User: The target is a bacterial cupin domain-containing protein, and I have a 91-residue minibinder designed against it.

Target sequence: MESQPLPSQQRFVVCHLKEADFKTGGLRGYSAYRDLGVADATGGMAEAHVIRMIAPFRPELSVRHHHILQFQMVYCLKGWFETEFEGVGRHRLVAGSSWVQPPGIRHTVVGWSDDCELLEIHMPTQIETVSDE

Starting binder: NSSDEAYKELLEEIKKLKLPSYNVRIYAKEKEKIKKILDSLGIKYKVKGKALVIKASKKDLLKLVKKLIKSGLDAMLEIDDGSKSKNRPRV

Modelled complex:
């Protein structure tokens, strides 16, 4: 496995919370993302964003899936978030808790609180998500 | 807030939309009833995973939501307005 070269032009960035920075992909989505500037600052090495759940959990929103990536971590900032991981069981993050999702692990989100906010970090910036349904 | 009130708020949001068409994902427990509504409105759909996916004009979206209000069906409509944000968190 080859290591990635470090971008020579990585930049310093500060991202302060502004409510207007939470973006949906349209109307009535179930989550909003706040970009933290990491993808741009690292030249595609990493991605980080805050994910805010903006609709109550419904089972029909959840799709069993896996990711093609090198690294993924989820840290719960508010509320709780629950996922079933194939082979390792059902786990719930509460505020202050985190997990690492290994590359390729199949998983299904099974719930979130109305106030759920997560920090997600993954590498590289561009990843692929594959449905297992 | 009643489900009618939530749909009425959605109608007002749709009126502000500016693109000629939108990709929409529809999630509902009673998916077959949603398909019948889409058929009655002449709106073609594809099944993608757990969602019904349509490409619809503003006018079609208004008709769809009004029909959902009349039918009392509980559905979530995720309307892609062309923003770059990822609105499908598959964490």
């Amino acid at each position: 496995m080859e290591s990635q070269p470090l971008p020579s032009q990585q930049r310093f960035v500060v991202c302060h919370l502004k409510e207007a920075d939470f973006k949906t992909g349209g109307l009535r989505g179930y989550s909003a993302y706040r970009d933290l500037g990491v993808a741009d600052a690292t030249g595609g090495m990493a991605e980080a964003h805050v994910i805010r759940m903006i609709a109550p959990f419904r089972p029909e929103l959840s799709v069993r899936h896996h990711h093609i990536l090198q690294f993924q971590m989820v840290y719960c900032l508010k509320g709780w978030f629950e996922t079933e991981f194939e082979g390792v069981g059902r786990h719930r993050l509460v505020a202050g808790s985190s997990w690492v999702q290994p590359p390729g692990i199949r998983h299904t989100v099974v719930g979130w609180s109305d106030d759920c906010e997560l920090l997600e970090i993954h590498m590289p910036t561009q990843i692929e998500t594959v449905s297992d349904e | 807030n009643s489900s009618d009130e939530a749909y009425k708020e959605l109608l007002e949001e749709i009126k502000k939309l500016k693109l000629p068409s939108y990709n929409v994902r529809i999630y509902a427990k009673e998916k077959e009833k949603i398909k019948k509504i889409l058929d009655s409105l002449g709106i073609k759909y594809k099944v993608k995973g757990k969602a019904l996916v349509i490409k619809a004009s503003k006018k079609d979206l208004l008709k769809l939501v009004k029909k959902l209000i009349k039918s009392g069906l509980d559905a979530m409509l995720e309307i892609d307005d062309g923003s770059k944000s990822k609105n499908r968190p598959r964490v």

What is the site like?

Advisor: It includes the target's glycine-rich loop from T24 to Y30, a stretch from R58 to V63, and strands bearing H65, H67, F81 and H107. Every structure and binding outcome here is computed from a model, with nothing measured.

User: The first step mutates the binder from I to T at position 79. I79 rests against target L27, and their backbones hydrogen-bond. Does this reduce affinity?

Advisor: Yes, predicted affinity decreases, and no reliable binding arrangement emerges. Threonine is smaller and more polar, so it probably covers the target's leucine less well. The starting design remains the baseline.

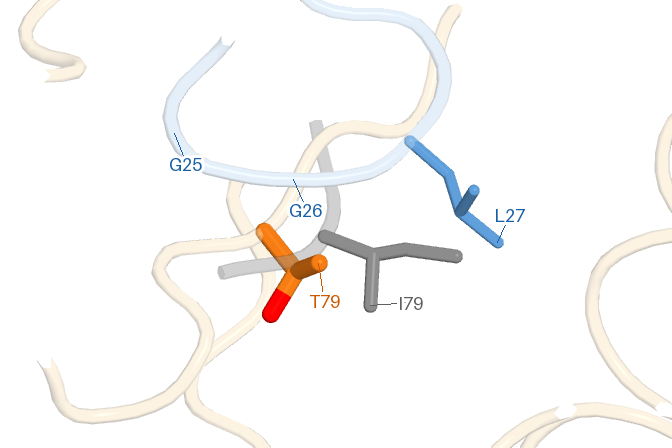
I to T at position 79, overlaid on the earlier pose, with the old side chain gray, the new one orange and target G25, G26 and L27 blue. In every panel, a dashed line is a polar contact in that particular model; a bond that most other predictions lack is treated as absent in the text.

User: Binder D80 only grazes target G25 and G26. Is complex formation favoured or disfavoured by D to F at position 80?

Advisor: Favoured, in the prediction, so this becomes the baseline. F80 grazes the same glycines, leaving the gain unexplained by contacts.

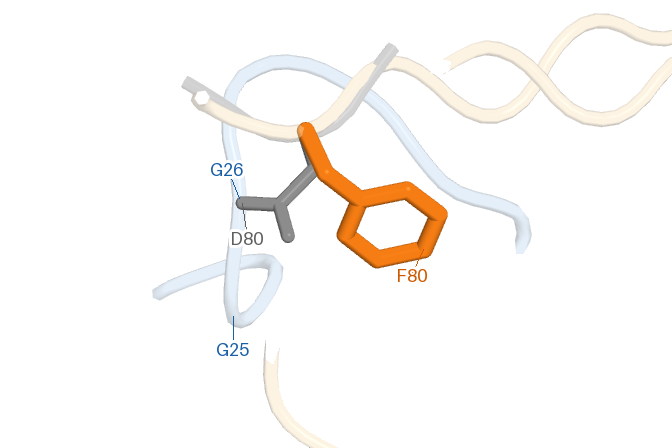
D to F at position 80, beside target G25 and G26.

User: What happens to binding with A to F at position 75, I to L at 79 and R to K at 88? A75 brushes target R58, I79 holds target L27, and R88 hydrogen-bonds to the target's T24 backbone while touching G25 and Y33.

Advisor: It is predicted to fall sharply, and the binder's placement becomes uncertain. No mutation can be blamed individually, but even conservative swaps change shape and reach. The baseline stays.

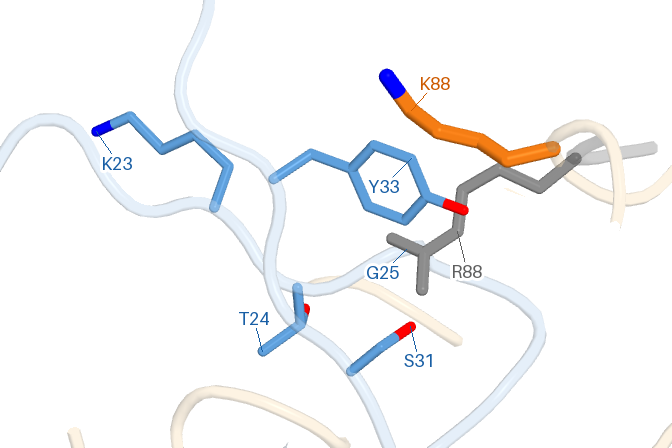
R to K at position 88, near target T24, G25 and Y33.

User: Predict the shift in affinity for A to S at position 6, L to Q at 10 and Y to L at 27. A6 skims target R28 and L10 leans on it. Y27 lies against target E60 and L61, its backbone bonding to R58.

Advisor: Steeply downward in the model, with no dependable complex. Losing nonpolar packing at binder position 10 or 27 could be responsible. None of these is kept.

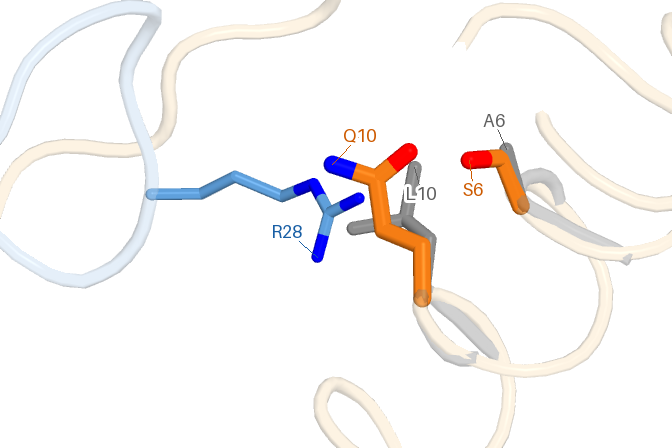
L to Q at position 10 and A to S at 6, overlaid on the earlier pose by target R28.

User: Do S to I at position 3 and A to V at 28 reduce affinity? S3 has no lasting target contact, and A28 just reaches target E60.

Advisor: No, computed affinity increases, and both join the baseline. Their own contacts are unchanged, but binder D74 gains a backbone hydrogen bond to target R58, and binder F80 settles against target G25. The benefit may be indirect.

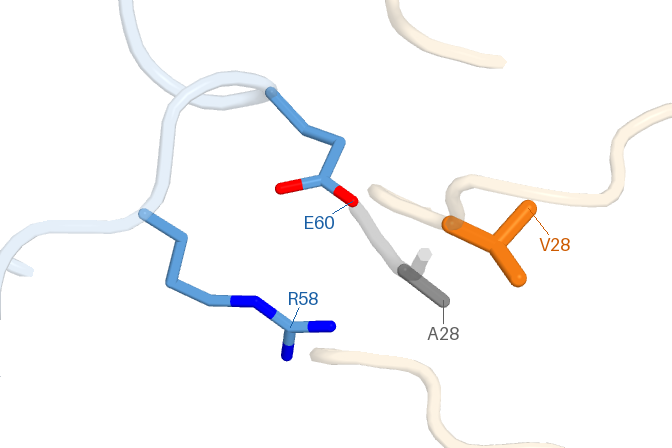
A to V at position 28, near target R58 and E60.

User: Is the complex favoured by L to V at position 17, R to I at 88 and V to A at 91? L17 grazes target L27, and R88 touches target Y33. V91 meets target F81, its backbone bonding to H65 and H107.

Advisor: Disfavoured, by prediction, so the baseline holds. V17 still grazes the target, I88 has no stable partner, and A91 loses the bond to target H65. Binder E13 leaves target L27, though binder I79 gains contact with target R28. The shorter side chains may fill the interface less well.

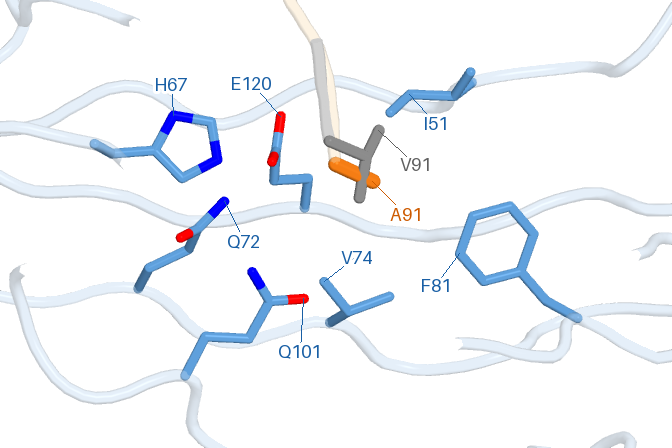
V to A at position 91, among target I51, V74 and F81.

User: What happens with A to P at position 75 and K to R at 84? The old residues lightly touch target R58 and G25, respectively.

Advisor: Modelled binding drops greatly. The binder shifts: P75 brushes target R28, R84 has no steady partner, and F80 loses its packing against target G25. Proline may distort the approach to the binder strand that follows. Both are discarded.

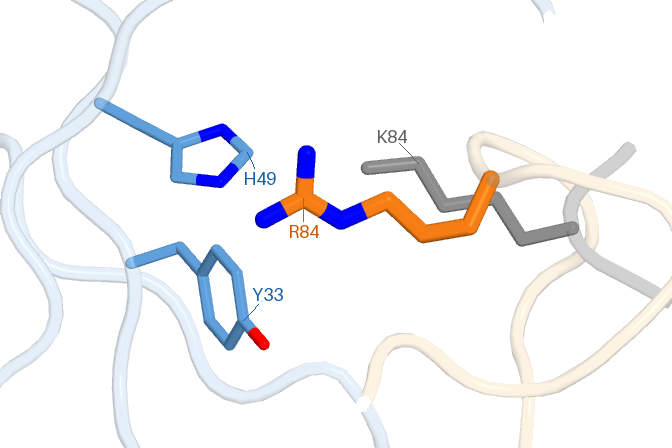
K to R at position 84, with the old binder overlaid on the new pose near target Y33 and H49.

User: Which way does affinity move with L to M at position 17, M to F at 76 and E to D at 78? L17 skims target L27, M76 contacts target Y30, R58 and L61, and E78 meets target G29 and Y30.

Advisor: Upward, the model predicts, and all three enter the baseline. M17 now rests on target L27, F76 adds target G29 and A55, and D78 keeps target Y30. Binder I79 gains a backbone bond with target R28, while F80 loosens from target G25. The aromatic ring plausibly fills its patch better, though its contribution is not isolated.

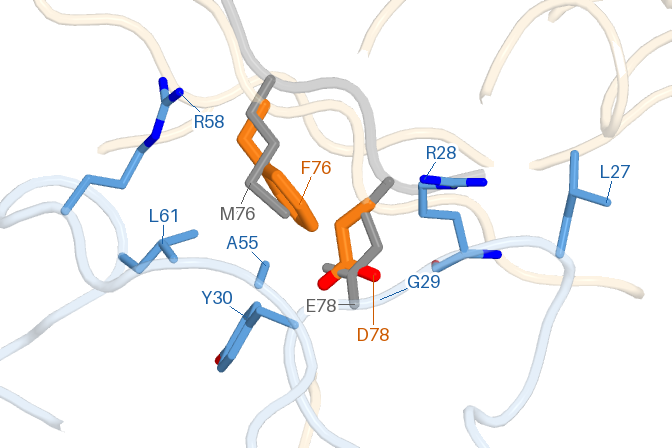
M to F at position 76 and E to D at 78, with target G29, Y30, A55, R58 and L61.

User: Do F to Q at position 76, D to Y at 81 and R to H at 88 reduce affinity? F76 fills that patch, D81 brushes target G25 and G26, and R88 bonds to the target backbone at T24 and R28.

Advisor: Yes, expected affinity decreases greatly, with no trustworthy placement. A polar glutamine may suit the patch poorly, but the other mutations could also matter. The baseline stands.

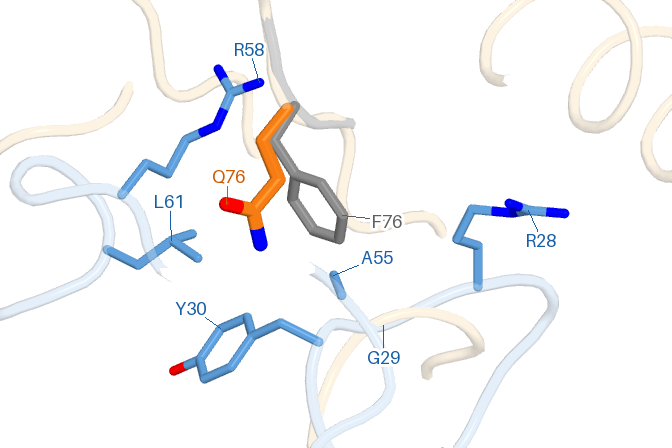
F to Q at position 76, overlaid on the earlier pose near target Y30, R58 and L61.

User: Is the complex favoured by F to A at position 76 alone? The ring touches target G29, Y30, A55, R58 and L61.

Advisor: Strongly disfavoured in the prediction, which finds no convincing arrangement. A methyl group presumably cannot span the surface the ring covers. F76 stays.

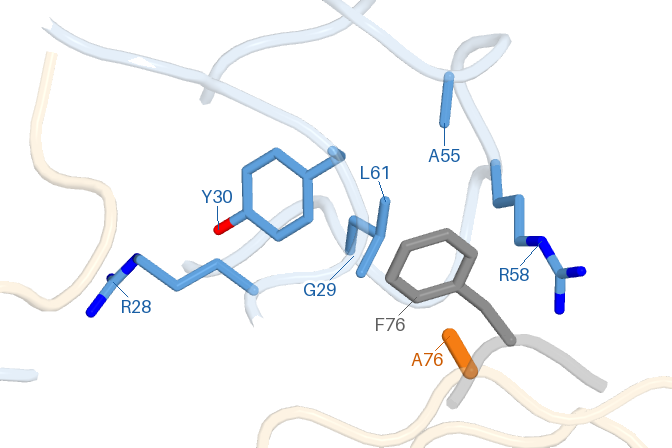
F to A at position 76, facing target Y30, A55 and L61.

User: What happens with D to E at position 81, where the aspartate only skims target G25 and G26?

Advisor: Predicted binding falls steeply, so D81 stays. E81 has no lasting contact, and the binder moves, gaining contacts with target L27, V63 and S131. Binder Y27, K50 and F76 lose target L61, E133 and A55, respectively. Since charge is preserved, side-chain length may matter to this binder loop's shape.

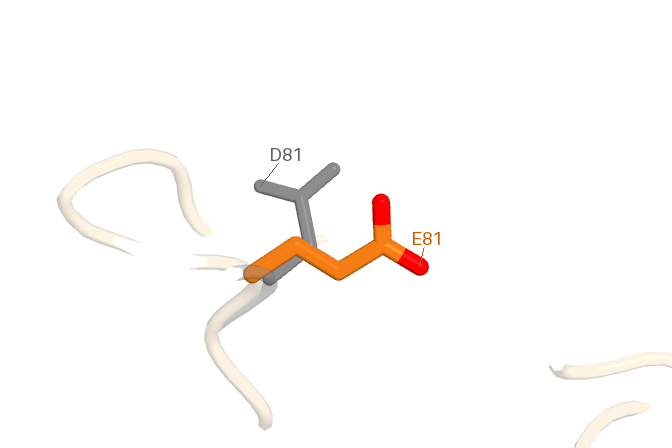
D to E at position 81, with the old binder overlaid on the new pose.

User: Predict the direction for F to W at position 76, where phenylalanine covers the patch around target Y30 and L61.

Advisor: Sharply downward for computed affinity. The binder repositions, and W76 picks up target R28 but loses A55 and R58. Binder Y27 trades target E60 and L61 for V63. Tryptophan is probably too bulky here, and the baseline keeps F76.

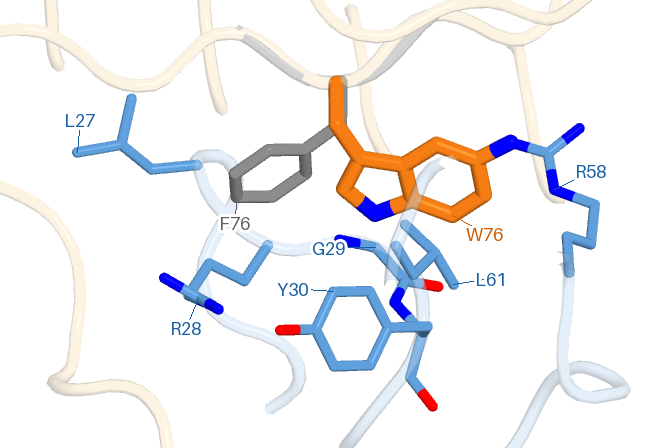
F to W at position 76, with the old binder overlaid on the new pose by target R28, Y30 and L61.

User: Do L to K at position 77, R to K at 90 and V to Y at 91 reduce affinity? L77 grazes target R28. R90 bonds to the target's L61 backbone and lies along V63 and H65, while V91 engages target F81, H65 and H107.

Advisor: Yes, modelled affinity decreases greatly, and the docking is uncertain. Tyrosine might crowd the space around the binder's tail, or either lysine might be at fault. None carries forward.

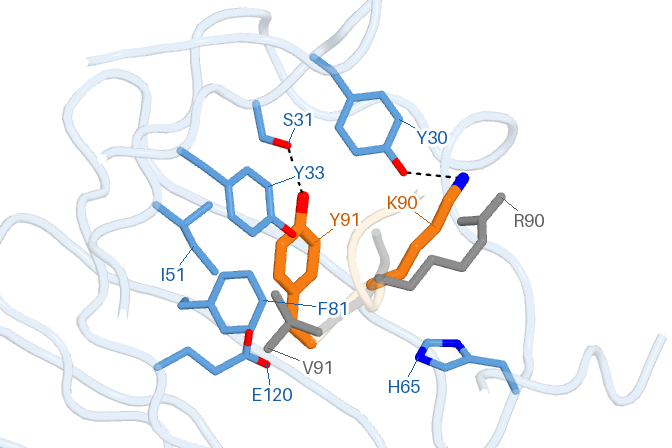
V to Y at position 91 and R to K at 90, near target I51, H65 and F81.

User: Is the complex favoured by D to Q at position 74, A to K at 75 and P to L at 89? D74 makes a salt bridge and a backbone hydrogen bond with target R58, which A75 brushes. P89 rests on target Y33 and bonds to it through its backbone.

Advisor: Heavily disfavoured, by prediction, with no clear binding mode. Removing a negative charge and adding a positive one beside the target's arginine is a plausible cause, as is losing proline's rigidity. The baseline is unchanged.

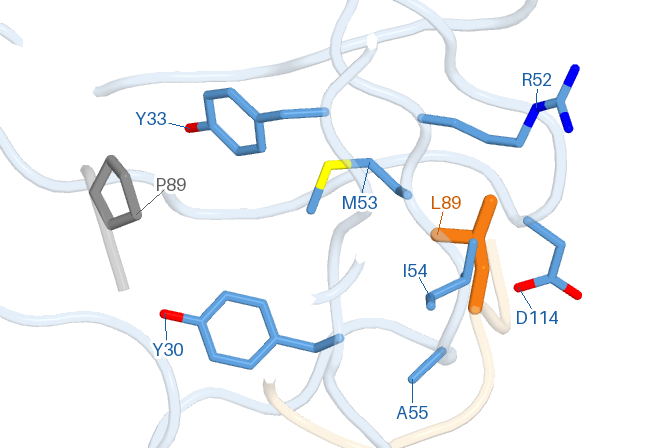
P to L at position 89, overlaid on the earlier pose near target Y30 and Y33.

User: What happens with V to A at position 28, K to E at 66 and V to I at 91? V28 skims target E60, K66 has no steady target partner, and V91 engages target F81, H65 and H107.

Advisor: Binding is predicted to go up, making this the baseline. A28 and E66 gain no contacts, but I91 adds packing against target I51 and a backbone bond to target H67. Its extra carbon may fill spare hydrophobic space, although this step cannot apportion the credit.

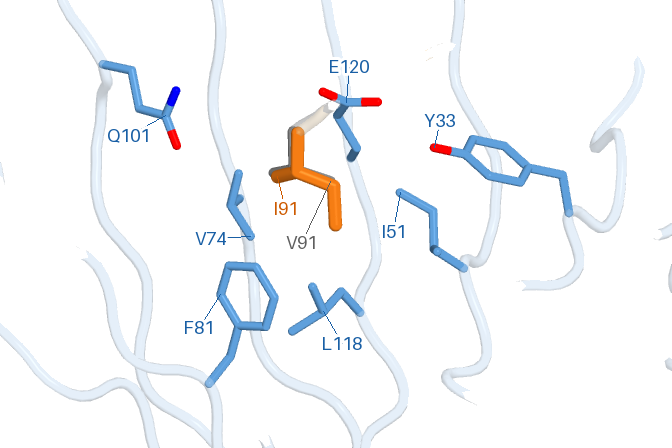
V to I at position 91, among target I51, V74, F81 and L118.

User: Which way does affinity shift with A to L at position 28, where alanine just reaches target E60?

Advisor: Far downward in the model, without a reliable complex. So slight a contact does not explain this. Alanine and valine are both tolerated, so leucine may exceed the available room. A28 stays.

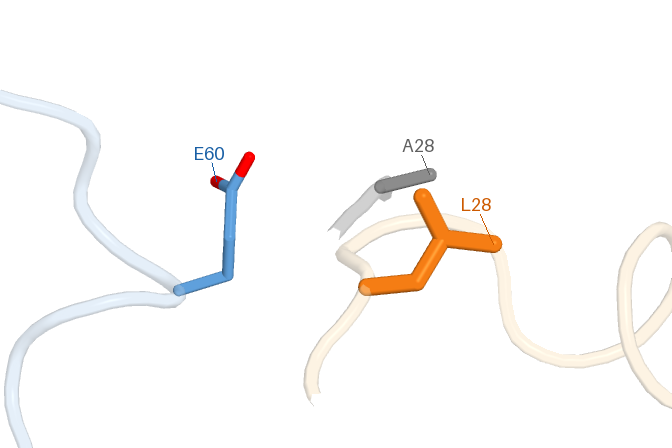
A to L at position 28, beside target E60.

User: Does Y to G at position 22 reduce affinity? Y22 lies against target G26 and L27.

Advisor: Yes, predicted affinity decreases greatly, and placement is unresolved. Glycine removes the ring and may also loosen the binder's strand. Y22 is retained.

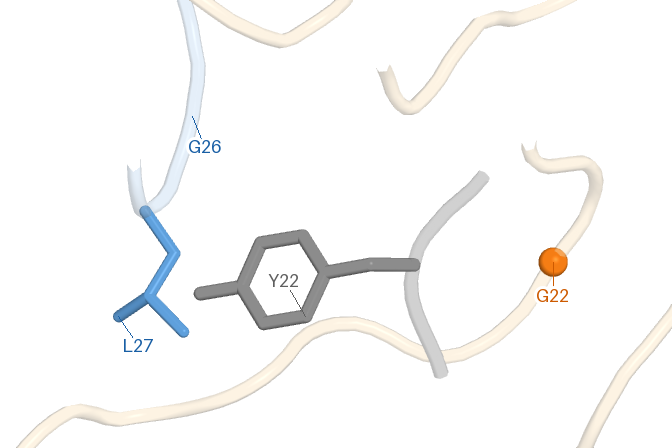
Y to G at position 22, overlaid on the earlier pose by target G26 and L27.

User: Is the complex favoured by Y to H at position 27, D to L at 81 and I to F at 91? Y27 contacts target E60 and L61, and D81 pairs backbones with target G25. I91 meets target I51 and F81 and bonds to H65, H67 and H107.

Advisor: Strongly disfavoured, as computed, with no dependable arrangement. Phenylalanine may be too large for the tail's niche, though any of the three could contribute. The baseline holds.

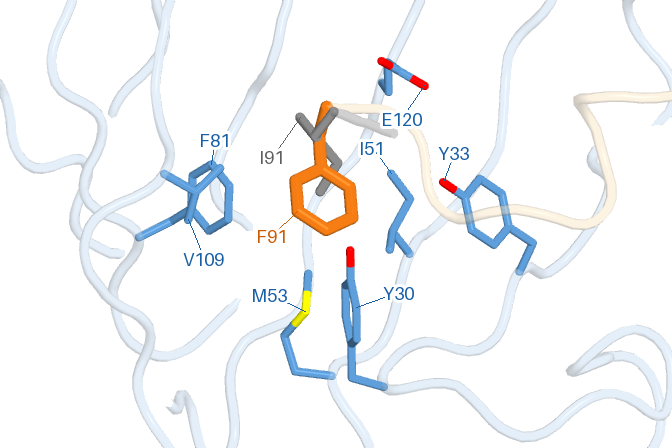
I to F at position 91, near target Y33, I51 and F81.

User: What happens with K to I at position 50? K50 hydrogen-bonds to the target backbone at P59 and S62, touches E60 and S62, and forms a salt bridge with E133.

Advisor: Expected binding drops steeply, and no credible placement appears. Isoleucine's side chain offers neither hydrogen bonds nor charge, which likely explains the loss. K50 stays.

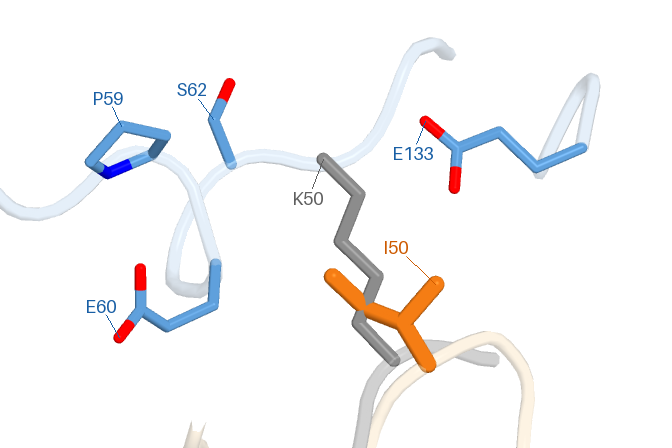
K to I at position 50, overlaid on the earlier pose near target P59, E60, S62 and E133.

User: Which design is best overall?

Advisor: The baseline from step 15, predicted to bind far better than the start. It carries I3, M17, E66, F76, D78, F80 and I91.

Its sequence: NSIDEAYKELLEEIKKMKLPSYNVRIYAKEKEKIKKILDSLGIKYKVKGKALVIKASKKDLLKLVEKLIKSGLDAFLDIFDGSKSKNRPRI

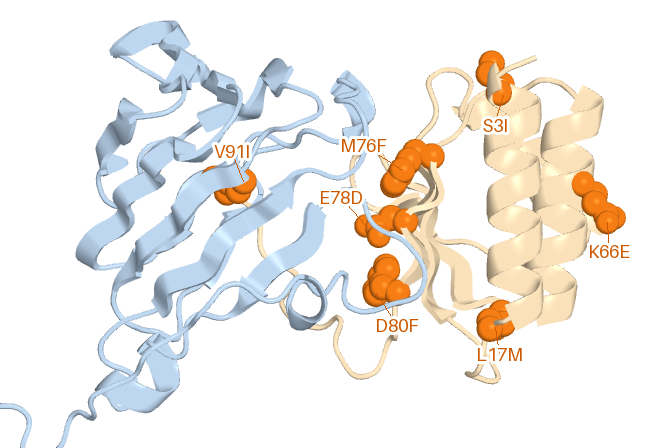
The final complex, with the target pale blue, the binder pale orange and side chains that differ from the start as orange spheres.

User: What does this target want from a binder?

Advisor: The predictions favour nonpolar cover for target L27 from binder I79, Y22 and M17, with I79 also pairing backbones with that loop. The patch around target Y30 and L61 suits phenylalanine at binder position 76, with Y27 alongside. Charge matches the target at binder K50, facing backbone carbonyls and E133, and probably at binder D74, facing R58. In the binder's tail, R88 and R90 bond to the target backbone, and a medium, branched hydrophobic residue at 91 appears to fit target I51 and F81, though the tail evidence comes from combined mutations.

The predictions argue against alanine or tryptophan at binder position 76, threonine at 79, glycine at 22 and isoleucine at 50. They also disfavour leucine at 28 and glutamate at 81, so a light contact does not mean a position is free to change.